# Mutating an antibody Fv against the SurA PpiC domain

The target is the PpiC domain of the chaperone SurA from *Albidiferax ferrireducens*.

Target sequence: VTQSRARHILLRVSPQLTESAARDKLNEFKKRVAAGQADFAALARDHSQDGSAAQGGDLGWANPGMFVPEFEAVMNSLTPGQISEPLVSRFGVHLIQLME

Starting Fv, numbered sequentially along each chain: VH: DVQLQESGPSLVKPSQTLSLTCSVTGDSFRRGDWSWIRKFPGNRLEYMGYVYGPRALDYNPSLKSRISITRDTSKNQYYLDLNSVTTEDTATYYCANDNSGYWGQGTLVTVSA VL: DIVLTQSPATLSVTPGNSVSLSCRASQSVSKRLHWYQQKSHESPRLLIKYASTLASGIPSRFSGSGSGTDFTLSINSVETEDFGMYFCQQEYYMIPTFGGGTKLEIK

The predicted pose of the binder on its target:
């Protein structure tokens, strides 16, 4: 059994932030991180809207099945260090980075 | 099938911490998709918080920083701590697995001096 | 925040007749609306997922329809076991919110 470690930035869809706007914002974050102009963990602390934000979005180590299926599928498609396309889930829109 | 059972005290004094346990059985529940929901007198339901993975959780803003949801995977248990309760926290508390749509039986907690 | 308004608050019906329950959202929730039933002294039970998908083990006399802001739960030929509370819940905007409920009671 292989454990995965990932971090993410979650933006909730709300009347004030549409799904498309959240996707655009996360793509902007992805571009800045890829360009070395932003730190993923800092963006998570400043913008992410779930409990992992305080830890820079770090979700820790997880066995298979510990995440909801839509999140786990994207996480499993990444190579270490890779940042996903924005993912829509029932919790909002996620930008996921596989750490290991 | 997933089975859920809430347990804990039925009476808590104001200013104390309400602590409840959700015991979960069934193999299909290894997904991190658990929630706590309460029902006030008068049939109003309030979603308190949810978990969708390790450290992947969120809380209803109306509960601010006085709520904590934790788990012990070795015991298949999920815990709710609600600090600094008042009589307005009197409600029936449920744990639920959102993936299956199953809720526990609920436990009535009365907050009274 | 998304307010779900259920109507009517109480619906009296003779067993054998059909009923429709309404849930209206203050803003579009797409199809991310669920229906729950709660009988006296029981926990809520999921009836309909995503507006129209019947949950496992639920009788076919229950059906759901709608999208966006207007949703309907229909019960064809109400049985005595169907009396109780019915709640809609949205999960398009987190944290999920519930409607105030419709009480289905015997006429």
């Amino acid at each position: 059994v292989t454990q995965s470690r990932a971090r993410h930035i979650l933006l909730r869809v709300s009347p004030q932030l549409t799904e498309s706007a959240a996707r655009d914002k996360l793509n902007e974050f992805k571009k800045r991180v890829a360009a070395g102009q932003a730190d993923f963990a800092a963006l998570a602390r400043d913008h992410s809207q779930d409990g992992s934000a305080a830890q820079g979005g770090d979700l820790g180590w997880a066995n298979p099945g510990m995440f909801v299926p839509e999140f786990e599928a994207v996480m499993n498609s990444l190579t270490p260090g890779q940042i996903s396309e924005p993912l829509v889930s029932r919790f909002g829109v996620h930008l996921i980075q596989l750490m290991e | 099938d997933v089975q859920l059972q809430e347990s804990g005290p039925s009476l808590v004094k104001p200013s104390q911490t309400l602590s409840l346990t959700c015991s979960v059985t069934g193999d299909s529940f290894r997904r991190g998709d658990w929630s706590w929901i309460r029902k006030f007198p008068g049939n109003r339901l309030e979603y308190m918080g949810y978990v969708y993975g390790p450290r992947a959780l969120d809380y209803n803003p109306s509960l601010k920083s006085r709520i904590s949801i934790t788990r012990d995977t070795s015991k298949n248990q999920y815990y709710l701590d609600l600090n600094s309760v008042t009589t307005e926290d009197t409600a029936t508390y449920y744990c639920a697995n959102d993936n299956s749509g199953y809720w526990g039986q609920g436990t009535l907690v009365t907050v009274s001096a | 925040d998304i307010v779900l308004t259920q109507s009517p608050a109480t619906l009296s019906v003779t067993p054998g007749n059909s009923v429709s329950l309404s849930c209206r959202a203050s803003q579009s929730v797409s199809k991310r609306l669920h229906w729950y039933q709660q009988k006296s002294h029981e926990s809520p039970r999921l009836l309909i997922k995503y507006a129209s998908t019947l949950a496992s083990g639920i009788p076919s006399r229950f059906s759901g329809s709608g999208s966006g802001t207007d949703f309907t739960l229909s019960i064809n030929s109400v049985e005595t076991e169907d009396f109780g509370m019915y709640f809609c819940q949205q999960e398009y905007y987190m944290i999920p919110t519930f409607g105030g409920g419709t009480k289905l009671e015997i006429k």

All structures and binding effects described here are computed rather than measured.

## Trial 1: heavy-chain R30I, light-chain Y93R

Q: How do heavy-chain R30I and light-chain Y93R affect the starting design?

A: They are predicted to impair binding severely. Originally, light-chain Tyr93 in CDR-L3 lies against target Val13, Ser14 and Pro15, while heavy-chain Arg30 only grazes target Gly65 and Met66. The variant cannot be placed reliably, but losing the aromatic ring is a plausible cause.

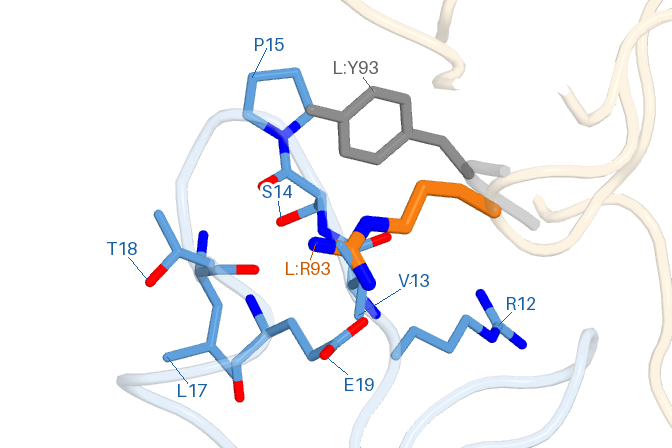
Light-chain Y93R overlaid on the earlier pose near target Val13, Ser14 and Pro15, with the old side chain gray, the new one orange and target residues blue. Each close-up shows one of several predicted models, with close polar atoms joined by dashes; the discussion ignores those that don't recur across predictions.

## Trial 2: heavy-chain Y50H, light-chain Y93R

Q: What if light-chain Y93R comes with heavy-chain Y50H?

A: This pair is predicted to be very damaging. Heavy-chain Tyr50 in CDR-H2 normally rests on target Phe91, so two aromatic contacts change together. The new contacts are uncertain, though suspicion falls on the recurring Y93R.

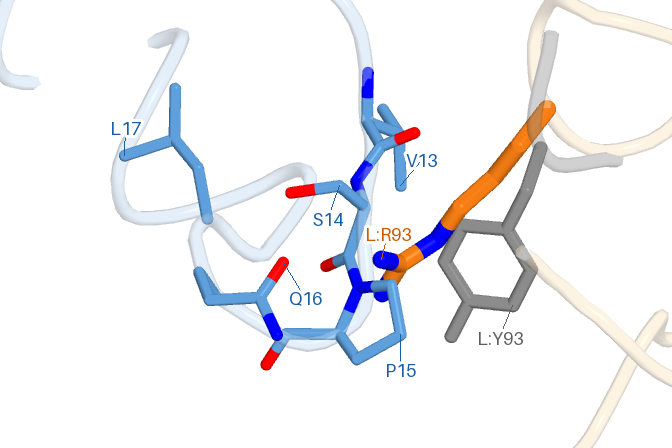
Light-chain Y93R overlaid on the earlier pose, beside target Val13 through Leu17.

## Trial 3: heavy-chain Y50H, light-chain E91A

Q: How does heavy-chain Y50H fare with light-chain E91A?

A: Predicted binding is greatly impaired, and no dependable complex emerges. In the starting design, light-chain Glu91 packs against target Arg90 and forms a salt bridge with it. Alanine has neither the reach nor the charge, which may explain the loss.

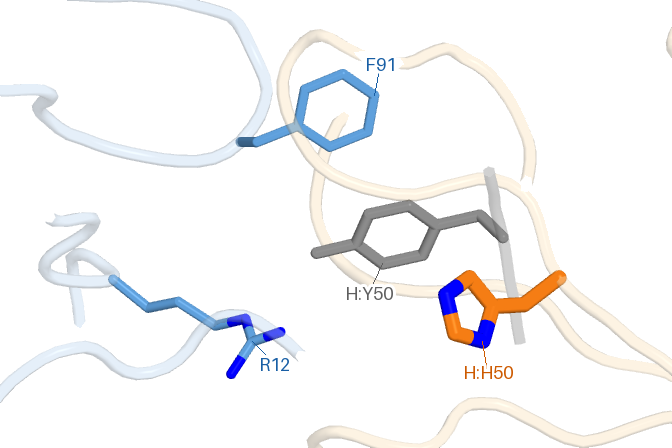
Heavy-chain Y50H with target Arg12 and Phe91.

## Trial 4: heavy-chain D98K, light-chain Y93D

Q: What follows from heavy-chain D98K and light-chain Y93D?

A: The mutations are predicted to be highly damaging, leaving the binding geometry unresolved. Heavy-chain Asp98 in CDR-H3 starts out salt-bridged to target Arg90, which lysine would probably repel. Aspartate at light-chain position 93 also offers little surface to cover target Val13 and Pro15.

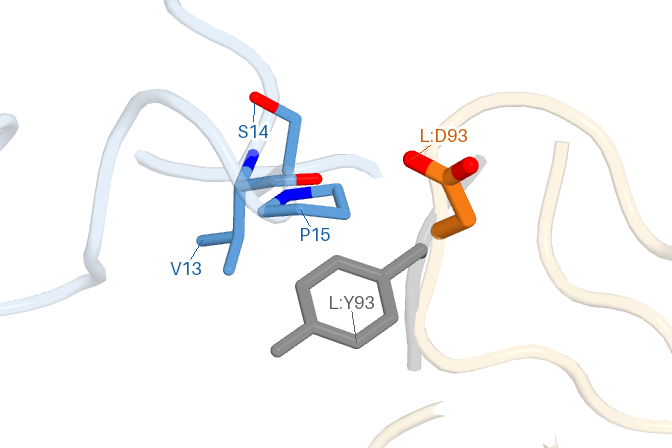
Light-chain Y93D overlaid on the earlier pose, with target Val13, Ser14 and Pro15.

## Trial 5: heavy-chain G53L, light-chain R32K

Q: What is the effect of heavy-chain G53L with light-chain R32K?

A: They are predicted to impair binding. Beforehand, heavy-chain Gly53 brushes target Met66 and Phe67, and light-chain Arg32 in CDR-L1 leans on target Arg90. Leucine adds bulk, while lysine keeps the charge but loses the flat guanidinium group. Without a trustworthy pose, neither can be singled out.

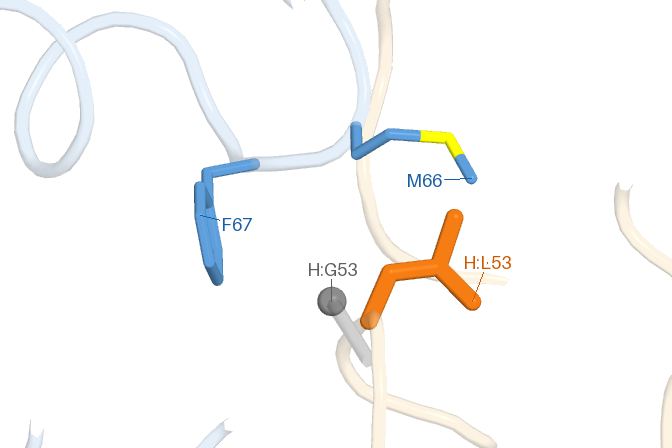
Heavy-chain G53L beside target Met66 and Phe67.

## Trial 6: heavy-chain D58Y, light-chain E91Y

Q: What happens with two new tyrosines, heavy-chain D58Y and light-chain E91Y?

A: The exchange is predicted to be severely damaging, so the starting design remains the running best. Heavy-chain Asp58 and light-chain Glu91 form salt bridges with target Arg12 and Arg90, respectively. The variant's placement is uncertain, but bulky, neutral rings are unlikely substitutes for those charge pairs.

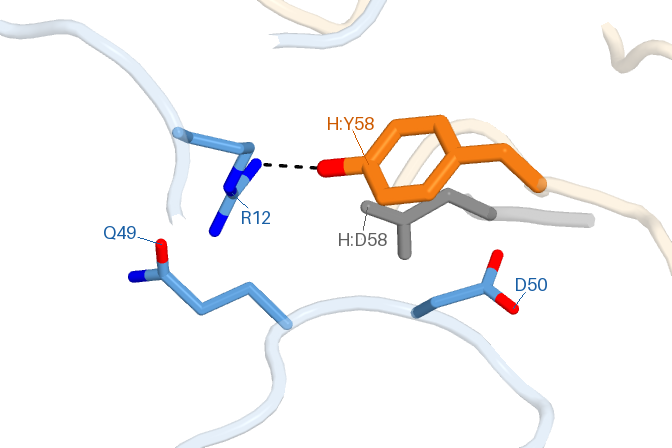
Heavy-chain D58Y with target Arg12, Gln49 and Asp50.

## Trial 7: heavy-chain R30I and G101A

Q: How does the design respond to heavy-chain R30I and G101A?

A: The pair is predicted to improve binding and becomes part of the running best. Heavy-chain Ile30 gives up the arginine's faint contact with target Gly65 and Met66, and heavy-chain position 101 has no consistent target contact before or after.

Elsewhere, heavy-chain Arg31 gains a salt bridge to target Glu72, heavy-chain Asp33 shifts its packing from target Val68 to Phe91, and heavy-chain Asn99 meets target Arg90. Heavy-chain Asp98 loses its bridge to that arginine, and heavy-chain Tyr52 leaves target His8. The benefit appears indirect. R30I's presence here also points to Y93R as the problem in trial 1.

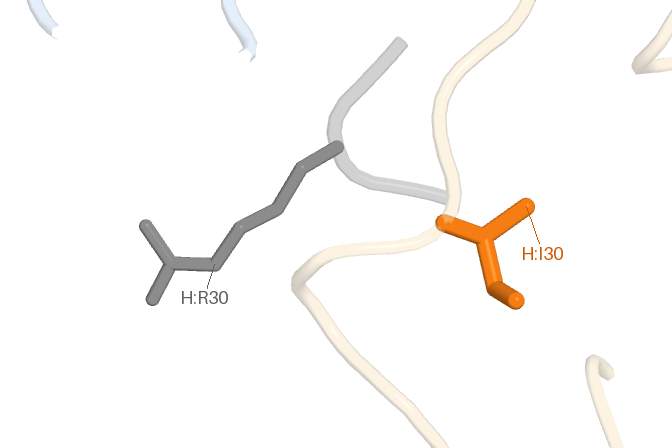
Heavy-chain R30I with the two binders superimposed and no target residue near enough to draw.

## Trial 8: heavy-chain Y52M and N99D, light-chain Y93L and M94V

Q: What comes of heavy-chain Y52M and N99D plus light-chain Y93L and M94V?

A: Together they are predicted to impair binding sharply, with no credible pose. In the running best, heavy-chain Tyr52 hydrogen-bonds to target Asp50, pairs backbones with target Val68, and packs against Val68, Phe91 and His94. Flexible methionine may fill that site poorly. However, the other mutations alter residues touching target Arg90, Pro15 and Phe91, so the cause stays open.

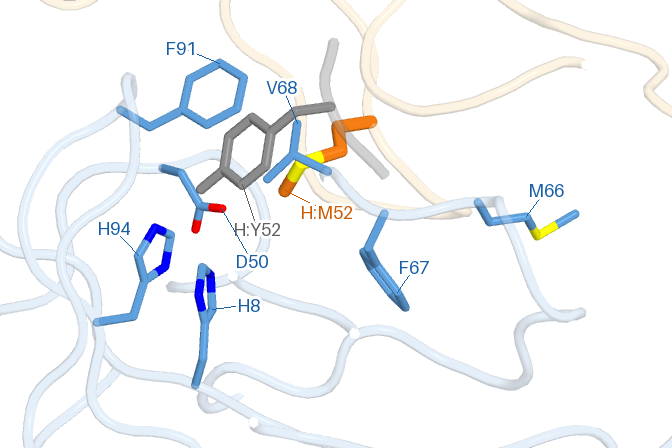
Heavy-chain Y52M among target His8, Asp50, Val68, Phe91 and His94.

## Trial 9: heavy-chain G32D and D33R

Q: What do heavy-chain G32D and D33R do in CDR-H1?

A: They are predicted to be very damaging. Heavy-chain Asp33 ordinarily bridges to target Arg90 and touches Phe91, while heavy-chain Gly32 skims target Val68. No reliable structure results, but arginine facing arginine and an acid beside valine both seem poor matches.

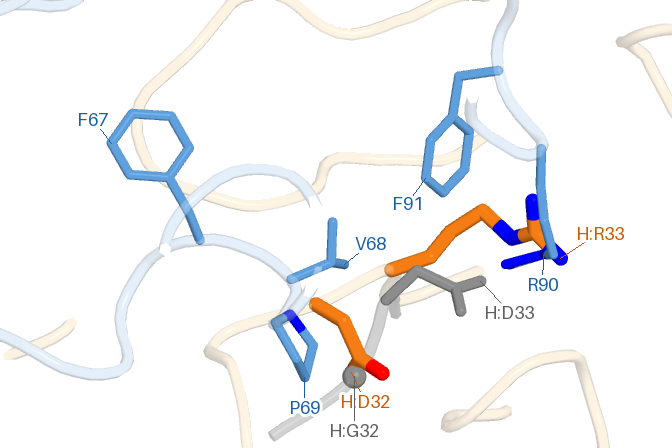
Heavy-chain G32D and D33R overlaid on the earlier pose, near target Val68, Arg90 and Phe91.

## Trial 10: heavy-chain Y50F, G53A and N99E, light-chain Y93D

Q: How do heavy-chain Y50F, G53A and N99E combine with light-chain Y93D?

A: The set is predicted to impair binding greatly, and its contacts cannot be assigned. The original heavy-chain residues sit by target Phe91, Met66/Phe67 and Arg90, respectively. Light-chain Tyr93 is again removed from the target's Val13 to Pro15 loop, a possible cause that this trial does not isolate.

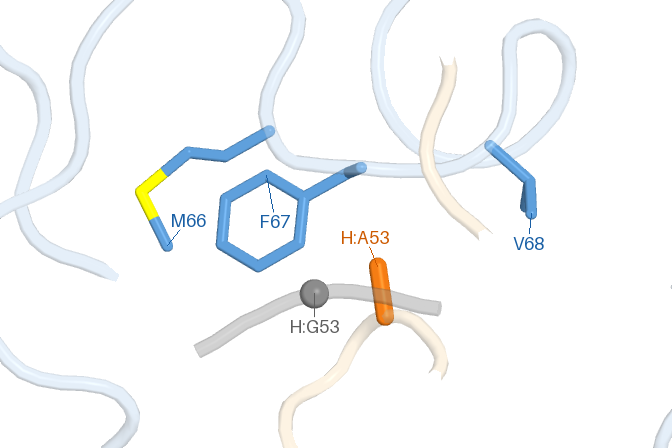
Heavy-chain G53A with target Met66, Phe67 and Val68.

## Trial 11: heavy-chain P54L, light-chain M94H

Q: What results from heavy-chain P54L and light-chain M94H?

A: Both together are predicted to be strongly damaging. Heavy-chain Pro54 nestles against target Ala62, Met66 and Phe67, whereas leucine keeps only Met66. Light-chain His94 contacts target Arg12 in place of the methionine's partner, Phe91.

Heavy-chain Arg31 also loses target Pro69 and Glu72, and heavy-chain Tyr52 loses its hydrogen bond to target Asp50. New contacts with target Phe67 and the Met66 backbone apparently fail to compensate. Proline's compact, rigid ring may help seat CDR-H2.

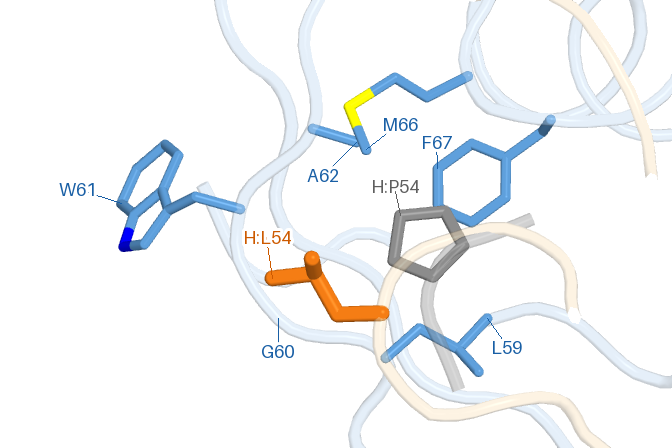
Heavy-chain P54L near target Leu59, Ala62, Met66 and Phe67.

## Trial 12: heavy-chain Y50H, Y52F, G53L and S100G

Q: How do heavy-chain Y50H, Y52F, G53L and S100G perform together?

A: They are predicted to be advantageous, and all four carry forward. Where glycine made little contact, heavy-chain Leu53 reaches target Leu59, Phe67 and Phe71, and heavy-chain Pro54 also picks up Leu59. Lacking a hydroxyl, heavy-chain Phe52 gives up the bond to target Asp50, but it packs against target Leu10 and Phe91 and keeps the backbone bond to Val68. Heavy-chain His50 stays on target Phe91, while heavy-chain position 100 still makes no lasting contact.

Better hydrophobic burial is a likely explanation, though no single mutation can take the credit. Y50H and G53L both appear in earlier losses, so their companions seem to matter.

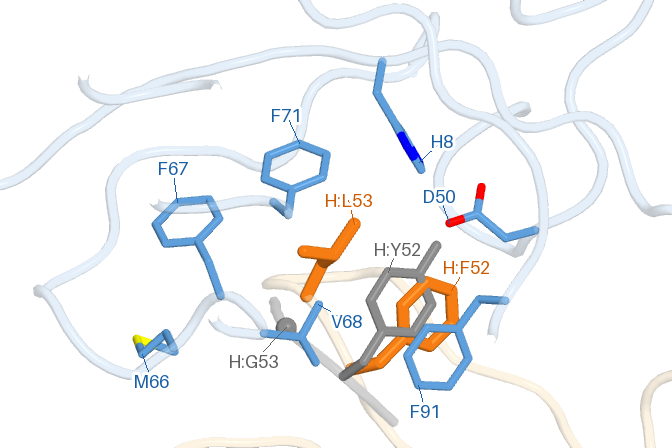
Heavy-chain Y52F and G53L with target Asp50, Phe67, Val68, Phe71 and Phe91.

## Trial 13: heavy-chain H50E and D58N

Q: What does relocating a negative charge through heavy-chain H50E and D58N do?

A: It is predicted to impair binding markedly. Heavy-chain Glu50 retains target Phe91 and adds a salt bridge to Arg90, while heavy-chain Asn58 reduces the salt bridge with target Arg12 to a hydrogen bond. Heavy-chain Gly32 gains a backbone bond to target Gly65, and heavy-chain Asp33 loses target Phe91. Another acid at the already paired Arg90 may not repay the lost charge partner of Arg12.

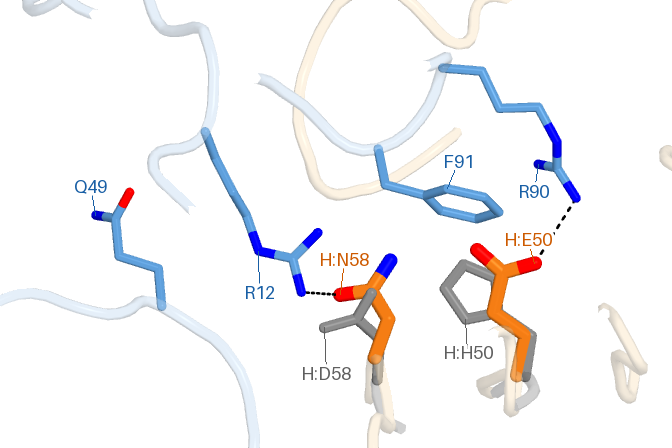
Heavy-chain H50E and D58N with target Arg12, Gln49, Arg90 and Phe91.

## Trial 14: heavy-chain F29Y, light-chain Y92L

Q: What changes with heavy-chain F29Y and light-chain Y92L?

A: Binding is predicted to improve, and both mutations join the running best. Heavy-chain Tyr29 settles against target Gly65, which phenylalanine scarcely reached. Light-chain Leu92 only grazes target Val13, where tyrosine had packed. Covering the glycine's exposed backbone may outweigh that loss, although the two effects are not separated.

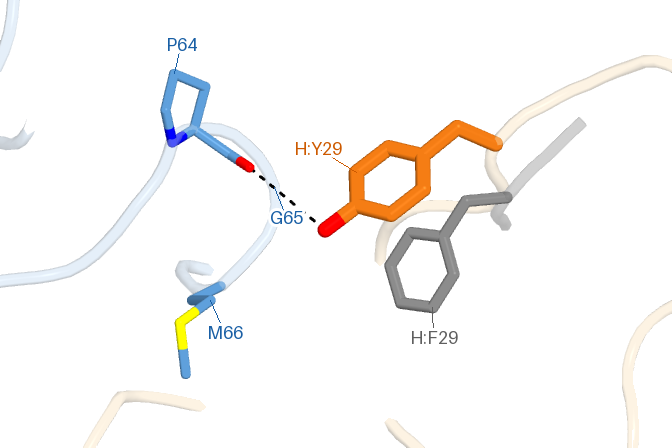
Heavy-chain F29Y beside target Pro64, Gly65 and Met66.

## Trial 15: heavy-chain F52M, P54N and A56T, light-chain E91D

Q: Where do heavy-chain F52M, P54N and A56T lead alongside light-chain E91D?

A: The combination is predicted to be highly damaging and yields no convincing pose. It removes the heavy-chain Phe52 ring from target Leu10 and Phe91, and puts a polar residue at the proline's hydrophobic site. Heavy-chain Ala56 had only slight contact with target Asp50. Light-chain Asp91 keeps its charge but may be too short for target Arg90.

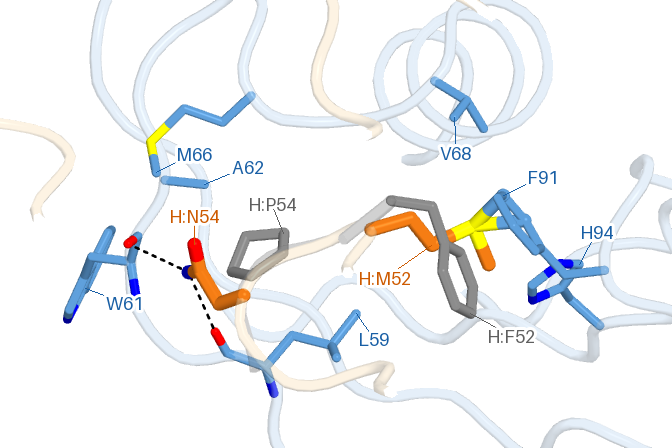
Heavy-chain F52M and P54N among target Leu59, Ala62, Met66, Val68 and Phe91.

## Trial 16: heavy-chain Y29D and R55E, light-chain R32Q and Y93L

Q: What about heavy-chain Y29D and R55E with light-chain R32Q and Y93L?

A: These are predicted to impair binding severely. In the running best, heavy-chain Tyr29 covers target Gly65, and heavy-chain Arg55 hydrogen-bonds to the backbone of target Asp58 and lies along Leu59. Light-chain Arg32 by now bridges to target Glu19, and light-chain Tyr93 rests on target Ser14 and Pro15. The new arrangement is uncertain, but all these contacts could suffer, and glutamate may repel target Asp58.

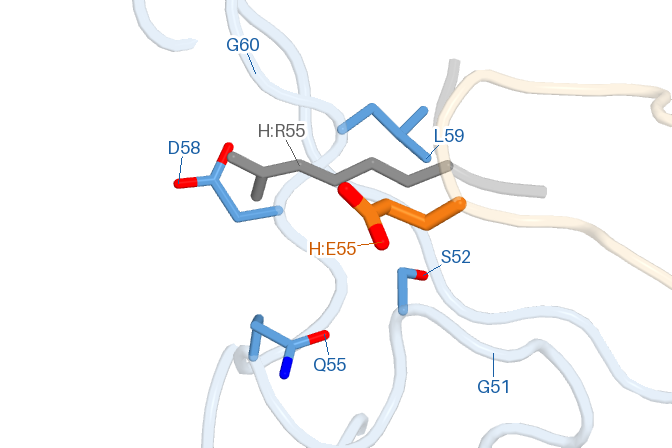
Heavy-chain R55E near target Gln55, Asp58 and Leu59.

## The final design and what the target wants

The overall best comes from trial 14 and is predicted to bind far better than the start. It carries heavy-chain F29Y, R30I, Y50H, Y52F, G53L, S100G and G101A, plus light-chain Y92L.

Final sequence: VH: DVQLQESGPSLVKPSQTLSLTCSVTGDSYIRGDWSWIRKFPGNRLEYMGHVFLPRALDYNPSLKSRISITRDTSKNQYYLDLNSVTTEDTATYYCANDNGAYWGQGTLVTVSA VL: DIVLTQSPATLSVTPGNSVSLSCRASQSVSKRLHWYQQKSHESPRLLIKYASTLASGIPSRFSGSGSGTDFTLSINSVETEDFGMYFCQQELYMIPTFGGGTKLEIK

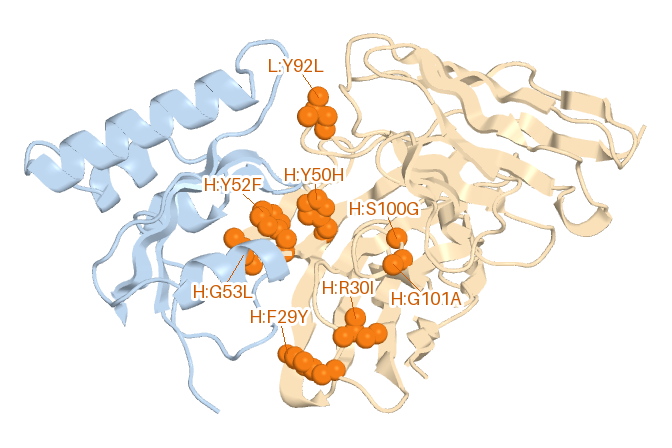
The whole final complex, with the target pale blue, the binder pale orange and side chains that differ from the start as orange spheres.

Because every trial combines mutations, preferences at single positions are inferences. The predictions favor a hydrophobic CDR-H2 tip: an aromatic ring at heavy-chain position 52 for target Leu10 and Phe91, leucine at 53 for target Phe67 and Phe71, and proline at 54 for target Leu59, Ala62 and Met66. Histidine or tyrosine at heavy-chain position 50 can cover target Phe91.

Around this core, they favor complementary charges. Heavy-chain Asp33 and light-chain Glu91 pair with target Arg90, heavy-chain Asp58 with target Arg12, heavy-chain Arg31 with target Glu72, and light-chain Arg32 with target Glu19. Heavy-chain Arg55 adds a hydrogen bond to the target backbone, and tyrosines suit heavy-chain position 29 and light-chain position 93, against target Gly65 and Pro15 respectively.

The predictions disfavor variants that neutralize or reverse the acids facing the target's arginines, replace heavy-chain Pro54, or remove the ring at heavy-chain position 52 or light-chain position 93. Variants adding further acids near target Arg90 also fare poorly.